Q: The target is a YhbY family RNA-binding protein from Clostridia.

Target sequence: MITGKKRARLRAMANGIRPVVNIGKDGINETVLASIEDALEARELIKINVMENSPISIKDAIDLITEKLKAEPIQVIGKRFVIYRRSTRKPRIEV

Starting binder sequence: NPYYNEQVEYNAKPAIEIAIKVIPKMPDPKEAKEVLKELQEQIQILKKEPSKENFRKFVRLQLELIGLVEEFEAKEKAKKKKKKNQ

Co-folded model of the target and the binder:
Amino acid sequence: MITGKKRARLRAMANGIRPVVNIGKDGINETVLASIEDALEARELIKINVMENSPISIKDAIDLITEKLKAEPIQVIGKRFVIYRRSTRKPRIEV
Amino acid sequence: NPYYNEQVEYNAKPAIEIAIKVIPKMPDPKEAKEVLKELQEQIQILKKEPSKENFRKFVRLQLELIGLVEEFEAKEKAKKKKKKNQ
């Protein structure tokens, strides 16, 4: 669980990052989850885009991903959302 | 079906497109050019052999390329902010 100050800093940082995962017509499968996990370990704070052709809603995507990967939801912006998880291998964000 | 899927297409194209647009503007583009070349090569490798290991290398390269673009864009945004505040 992250503090309110840490959450506010993560939200500010989120404005400057580009999406690195796009969820499309196949929804969320094992390869999508693997991509997200690798991205979290590499960058800790990532932005995910839910494309219009996706059968999954942004709410359901957030709930599934944060539960399965033990990530914190940080921000929702339209069809995009930002999640955070401290990297076990290479922590990068000091908050 | 396993590790060559829509993630490769949906993630690779935007990363490559933005890198091609941004690299000519970089003062020191060498690292970004090398990562772009490696990513394009890795996509071809993954098409021929869609293993988990090859997919994970594609993911790493795509993330690295976007990171280099973001670093440059952040520097450009800071320069514009300084100029506007003069």

A: Every structure here, and every rise or fall in binding, is computed rather than measured.

Q: Is the binder mutant with p.Asn5Val and p.Glu6Val a gain or a loss for binding?

A: A large predicted loss. The binder's Asn5 hydrogen-bonds to target Thr31, and its Glu6 to the backbone of the target loop Gly24, Lys25 and Asp26. Valine side chains cannot make such bonds, which may explain why the mutant has no reliable placement. The starting sequence remains the working design.

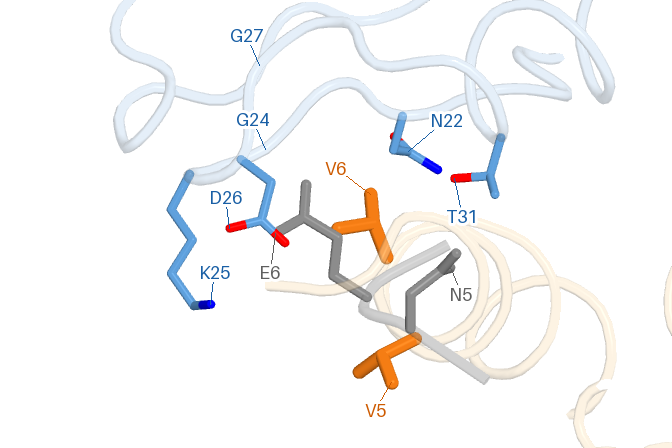
Mutations p.Asn5Val and p.Glu6Val, laid onto the earlier pose near target Gly24 to Gly27 and Thr31, with old side chains gray, new ones orange and target residues blue. Each close-up shows one of several predicted models, with close polar atoms joined by dashes; some don't hold up in repeat predictions, and the text doesn't count them.

Q: Is it true that p.Ile18Gln would leave binding unaffected?

A: No, predicted binding drops sharply. Ile18, in the binder's first helix, rests against target Arg18. A polar amide may suit arginine's hydrocarbon stem less well, and no convincing complex emerges.

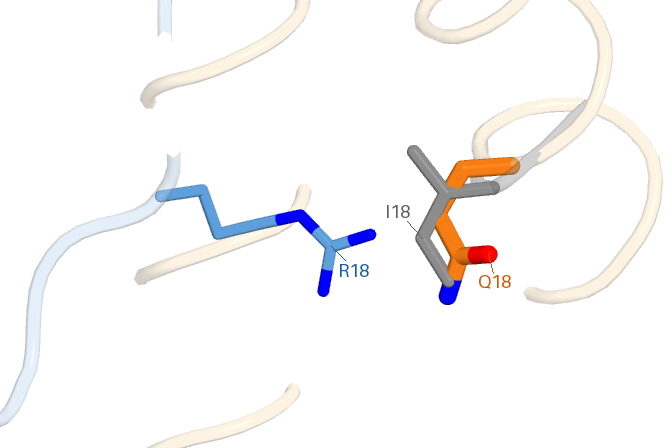
Mutation p.Ile18Gln beside target Arg18.

Q: Is binding preserved with p.Tyr10Phe and p.Gln62Leu?

A: No, it is predicted to be greatly reduced, with the binder's position uncertain. The binder's Tyr10 hydrogen-bonds to target Asn53, and its Gln62 to the backbone of target Val20. Both mutations remove polar groups, so either could be responsible.

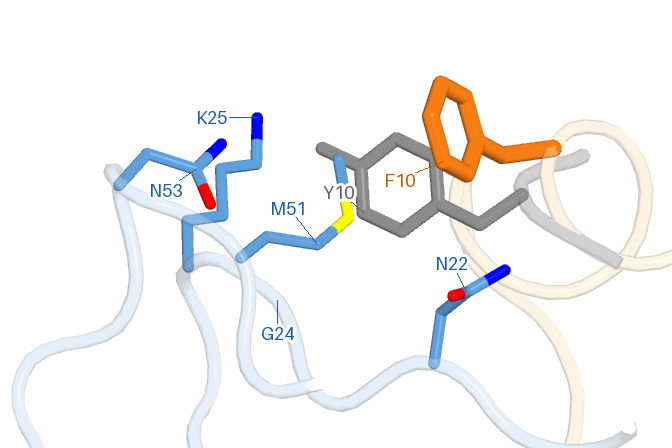
Mutation p.Tyr10Phe among target Asn22, Gly24, Met51 and Asn53.

Q: How does the mutant with p.Leu63Val and p.Val69Asn compare with the working design?

A: Its predicted affinity falls far short, and it finds no clear binding mode. In the binder's third helix, Leu63 sits against target Val20 and Ala39, while Val69 only grazes target Arg18. Shortening the leucine seems the likelier cause, though the pair does not isolate it.

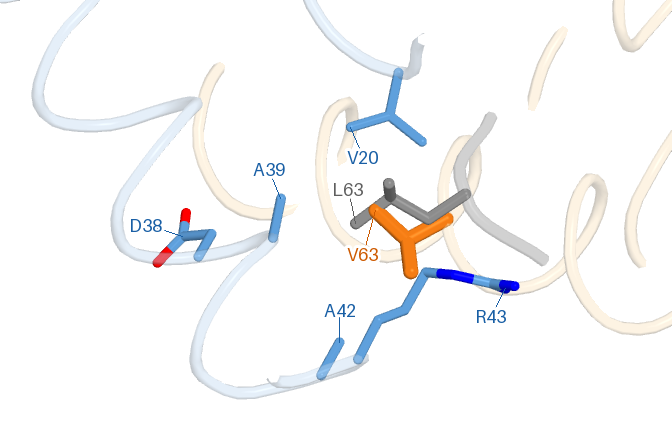
Mutation p.Leu63Val near target Val20, Ala39 and Arg43.

Q: Is p.Ile18Leu a gain or a loss?

A: A predicted loss. Leucine lies against target Arg18 just as isoleucine does, so the contacts do not explain the difference. The position of the side chain's branch may matter.

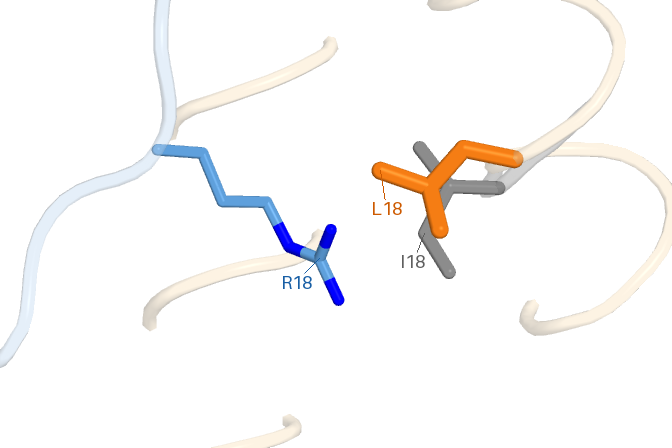
Mutation p.Ile18Leu next to target Arg18.

Q: Would p.Pro2Arg with p.Glu70Gln leave binding unaffected?

A: No, computed binding falls steeply, leaving no trustworthy arrangement. Binder Pro2 only brushes target Thr31, but binder Glu70 touches target Ile17 and Arg18, hydrogen-bonds to the latter's backbone and forms a salt bridge with target Arg43. Losing that negative charge could be costly, although the new arginine may contribute.

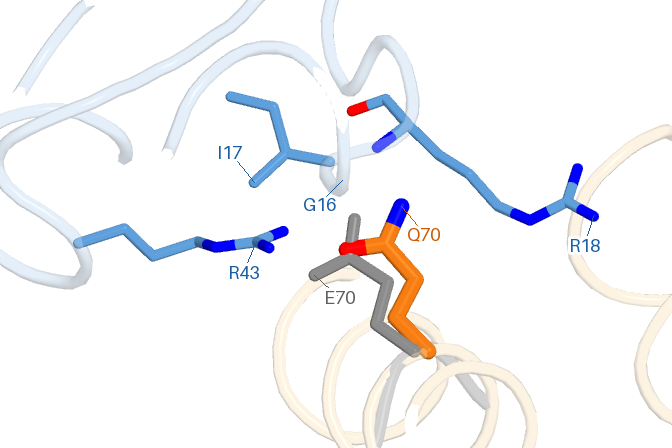
Mutation p.Glu70Gln, laid onto the earlier pose, with target Ile17, Arg18 and Arg43.

Q: Is binding preserved with p.Glu6Leu?

A: No, it is predicted to be much weaker, and the binder cannot be placed reliably. Leucine removes a negative charge near target Asp26, but also glutamate's means of hydrogen-bonding to that loop's backbone. Those bonds apparently outweigh any repulsion.

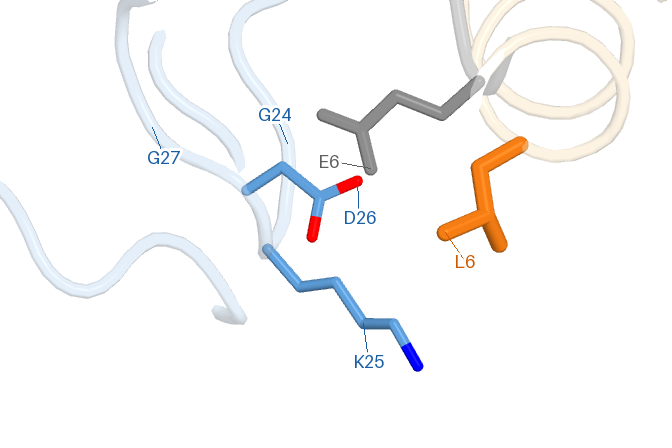
Mutation p.Glu6Leu beside target Gly24, Lys25 and Asp26.

Q: How does p.Leu63Asn compare with the working design in affinity?

A: It is predicted to fall far short, with no settled position on the target. Asparagine is shorter and more polar than leucine, probably a poor match for the hydrophobic patch at target Val20 and Ala39. The working design is still the starting sequence.

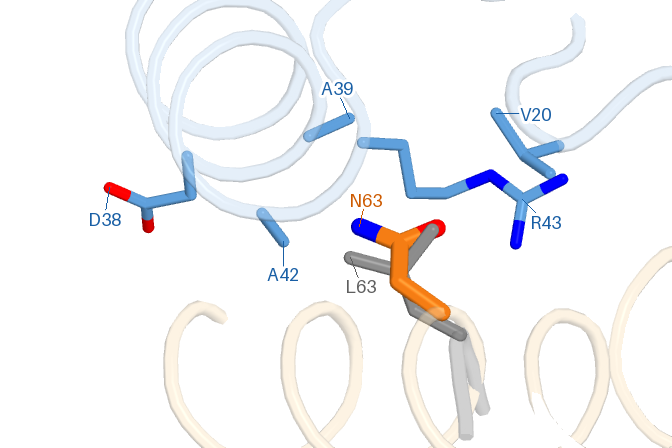
Mutation p.Leu63Asn near target Val20, Ala39 and Ala42.

Q: Are p.Asn5Ser and p.Gln62Lys together a gain or a loss?

A: A predicted gain, and both enter the working design. Binder Ser5 gives up the hydrogen bond to target Thr31 and only skims target Asp26, while binder Lys62 keeps the bond to target Val20's backbone.

Elsewhere, binder Glu6 trades its packing against target Gly24 and its bonds to the Lys25 and Asp26 backbone for a salt bridge with Lys25. Binder Asn11 and Phe55 gain packing against target Asn22 and Ser35, respectively. This rearrangement may supply the benefit, but neither mutation can be credited alone.

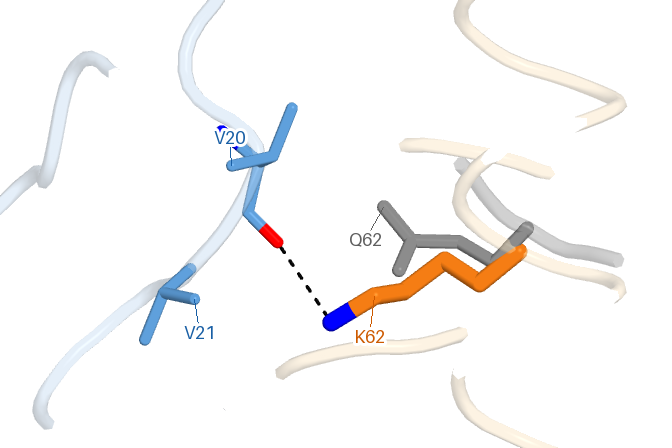
Mutation p.Gln62Lys alongside target Val20 and Val21.

Q: Is it true that p.Gln7Gly with p.Tyr10His would leave binding unchanged?

A: No, modelled binding drops greatly. In the working design, Gln7 rests on target Val32, and Tyr10 on target Lys25 and Met51. The glycine hardly reaches target Asp26, and the histidine only grazes target Asn22, so the first helix seems to lose much of its grip.

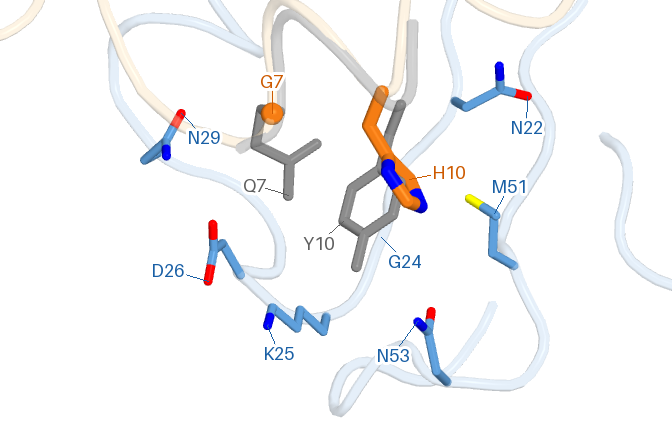
Mutations p.Gln7Gly and p.Tyr10His with target Asn22, Lys25, Asp26 and Met51.

Q: Is binding preserved with p.Ile18Gln and p.Glu73Asp?

A: No, it is predicted to be reduced. Binder Gln18 still contacts target Arg18, and binder Asp73 keeps the salt bridge to it. Farther away, binder Glu6 exchanges its salt bridge to target Lys25 for contacts with Gly24 and Asp26 in the same loop, and binder Gln7 leaves target Val32. The cost may therefore be indirect.

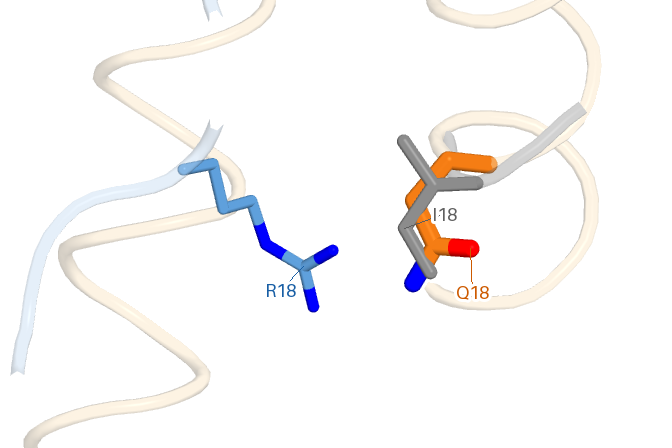
Mutation p.Ile18Gln with target Arg18.

Q: How does the mutant with p.Gln7Asp and p.Glu70Thr compare with the working design?

A: It falls far short in predicted affinity, and its placement is unresolved. Aspartate replaces the glutamine lying against target Val32, while threonine lacks the charge for binder Glu70's salt bridge to target Arg43. Either could hurt.

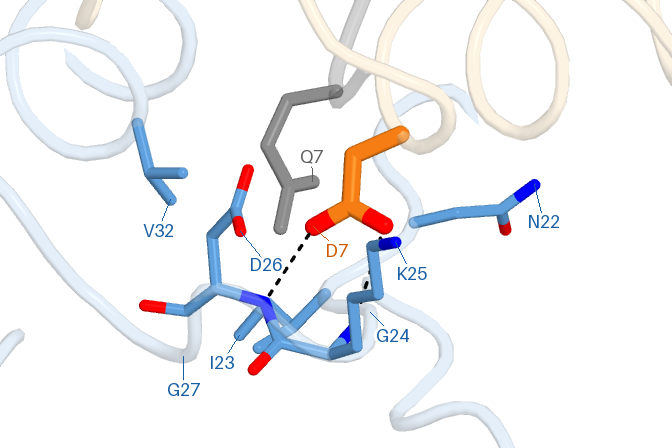
Mutation p.Gln7Asp near target Asn22, Asp26 and Val32.

Q: Is p.Gln7Asp alone a gain or a loss?

A: A predicted loss. The aspartate leaves target Val32 to nestle against target Gly24 and Asp26 and hydrogen-bond to the backbone of Lys25 and Asp26. Binder Ser5 also gains a bond to target Asp26, but lost packing and the closeness of like charges may outweigh these additions. The milder outcome suggests that p.Glu70Thr adds damage in the double mutant.

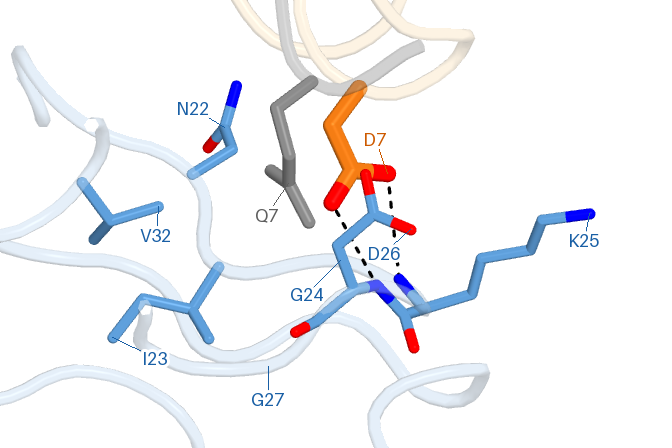
Mutation p.Gln7Asp with target Gly24, Lys25, Asp26 and Val32.

Q: Would p.Glu6Asp leave binding unaffected?

A: No, binding is expected to drop. Aspartate touches target Lys25 but loses the salt bridge, while staying near the negative charge of target Asp26. It seems too short for the favorable pairing, and a new hydrogen bond from binder Tyr10 to target Asn53 does not compensate.

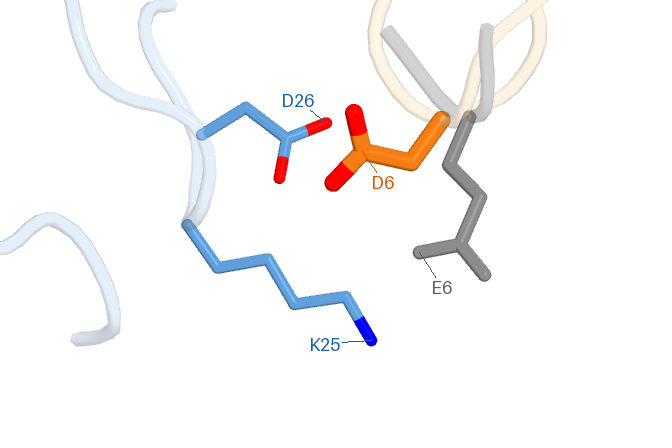
Mutation p.Glu6Asp beside target Lys25 and Asp26.

Q: Is binding preserved with p.Ile66Tyr?

A: Preserved and greatly improved, by prediction, so this mutation joins the working design. In the binder's third helix, isoleucine contacts target Val20, whereas tyrosine spans both Val20 and Arg18. Its broad ring plausibly covers more of this surface, and aromatic rings often pair well with arginine.

Binder Leu63 also gains a backbone hydrogen bond to target Arg43. The improvement comes even though binder Gln7 and Ile18 loosen from target Val32 and Arg18, respectively, and binder Glu70 loses its bond to that arginine's backbone.

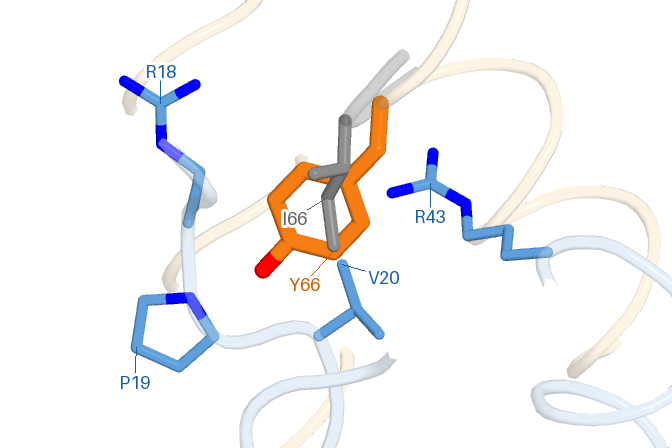
Mutation p.Ile66Tyr among target Arg18, Pro19, Val20 and Arg43.

Q: How does p.Phe55Trp compare with the working design?

A: Its computed affinity is far lower. Like phenylalanine, tryptophan lies against Thr31 and Ser35 on the target's helix. It adds a hydrogen bond to Thr31's backbone, and binder Tyr10 gains a backbone bond to target Asn22. These contacts do not account for the loss, though the larger ring may fit awkwardly.

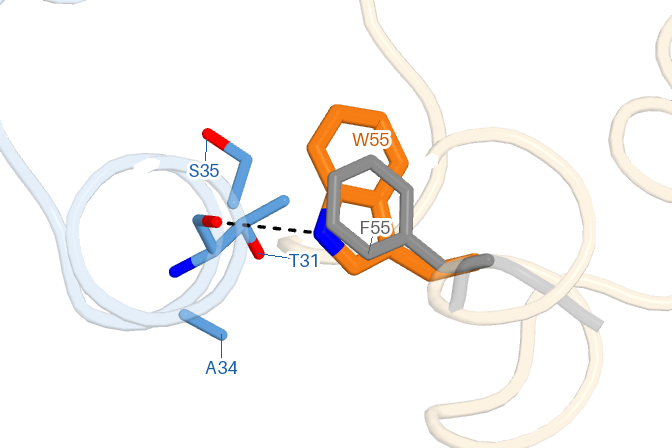
Mutation p.Phe55Trp with target Thr31, Ala34 and Ser35.

Q: Is p.Tyr10Phe by itself a gain or a loss?

A: A large predicted loss. The ring still meets target Gly24 and Met51, and now Asn22 as well. The missing hydroxyl appears to matter, but it has no steady hydrogen bond to the target in the working design, so the reason is unclear.

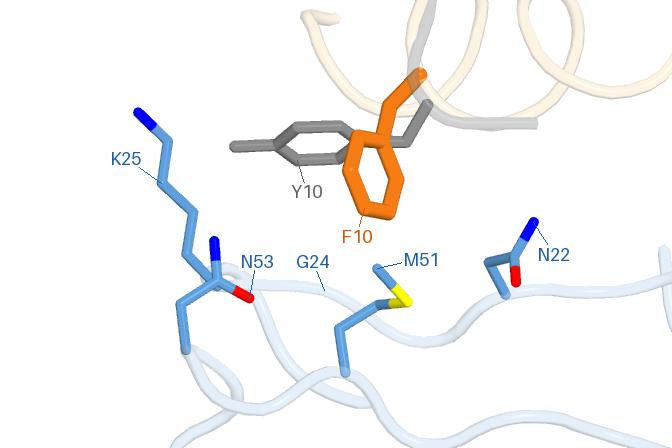
Mutation p.Tyr10Phe near target Asn22, Gly24, Met51 and Asn53.

Q: Is it true that p.Ile18Gln with p.Ile20Lys would leave binding unaffected?

A: No, predicted binding drops heavily, and the contacts do not show why. Binder Gln18 settles against target Arg18, which isoleucine now only brushes, and binder Gln7 regains contacts with target Asn22 and Val32. Binder position 20 has no lasting target contact either way, so lysine there might instead disturb the binder's own fold.

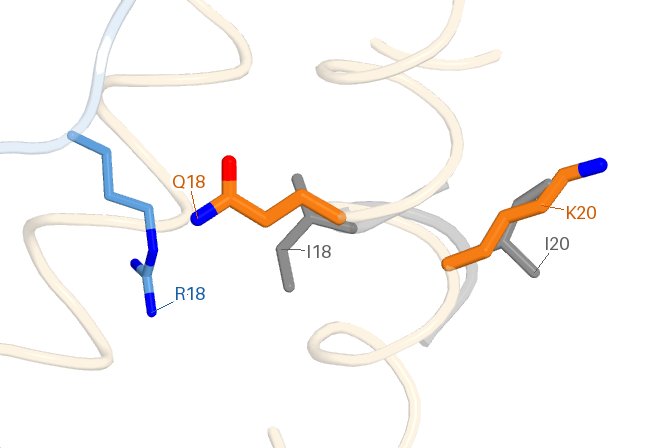
Mutations p.Ile18Gln and p.Ile20Lys with target Arg18.

Q: Is binding preserved with p.Ser5Tyr and p.Gln7Met?

A: No, it is predicted to be much reduced. Binder position 5 goes from skimming target Asp26 to resting on target Lys25, while methionine loses glutamine's faint contacts with target Asp26, Asn29 and Val32. Binder Tyr10 gains a backbone bond to target Asn22, but binder Glu6 loses its salt bridge to target Lys25, which may be part of the cost.

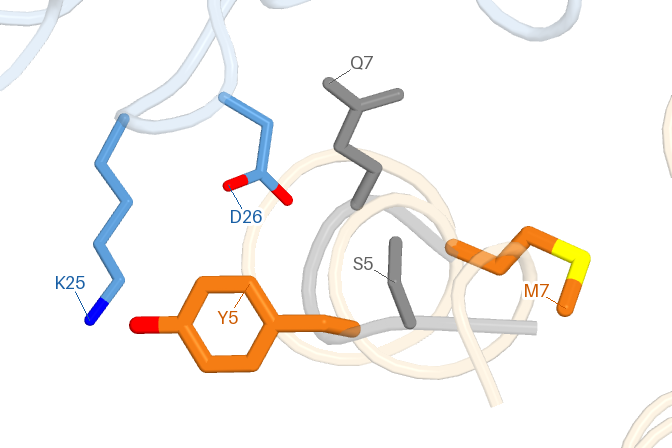
Mutations p.Ser5Tyr and p.Gln7Met near target Lys25 and Asp26, with the old binder laid onto the new pose.

Q: Which design is best overall?

A: The one carrying p.Asn5Ser, p.Gln62Lys and p.Ile66Tyr. Its interface is confidently modelled, and its predicted binding is far better than the starting design's.

Final sequence: NPYYSEQVEYNAKPAIEIAIKVIPKMPDPKEAKEVLKELQEQIQILKKEPSKENFRKFVRLKLELYGLVEEFEAKEKAKKKKKKNQ

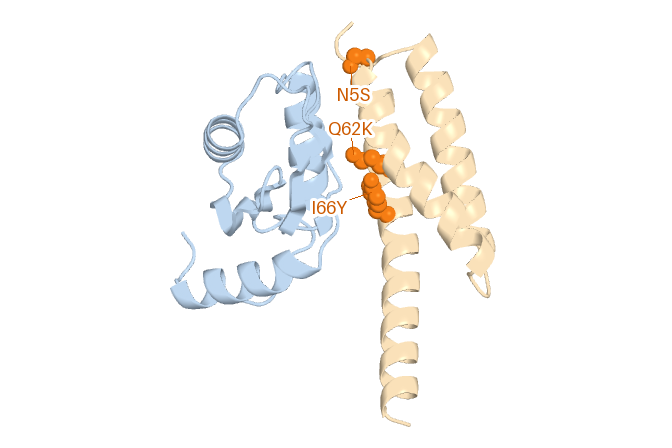
The whole final complex, with the target pale blue, the binder pale orange and the side chains from p.Asn5Ser, p.Gln62Lys and p.Ile66Tyr as orange spheres.

Q: What does this target want from a binder?

A: The predictions favor a third helix with hydrophobic packing bordered by charge. Binder Tyr66 covers target Arg18 and Val20, binder Leu63 meets target Val20 and Ala39, and binder Phe55 and Val59 lie against target Ser35. Around them, binder Arg56, Glu70 and Glu73 pair with target Asp38, Arg43 and Arg18, respectively, while binder Lys62 hydrogen-bonds to target Val20's backbone.

On the binder's first helix, they favor Glu6, long enough to pair with target Lys25; Tyr10, hydroxyl included, against target Gly24 and Met51; and Asn11 bonding to target Asn22's backbone. Binder Gln7 and Ile18 are best kept despite their light final contacts.

They disfavor a hydrophobic or shorter side chain at binder position 6, aspartate at 7, phenylalanine at 10, tryptophan at 55 and a small polar residue at 63. Removing the charge at 70 also looks harmful, though that evidence comes only from paired mutations.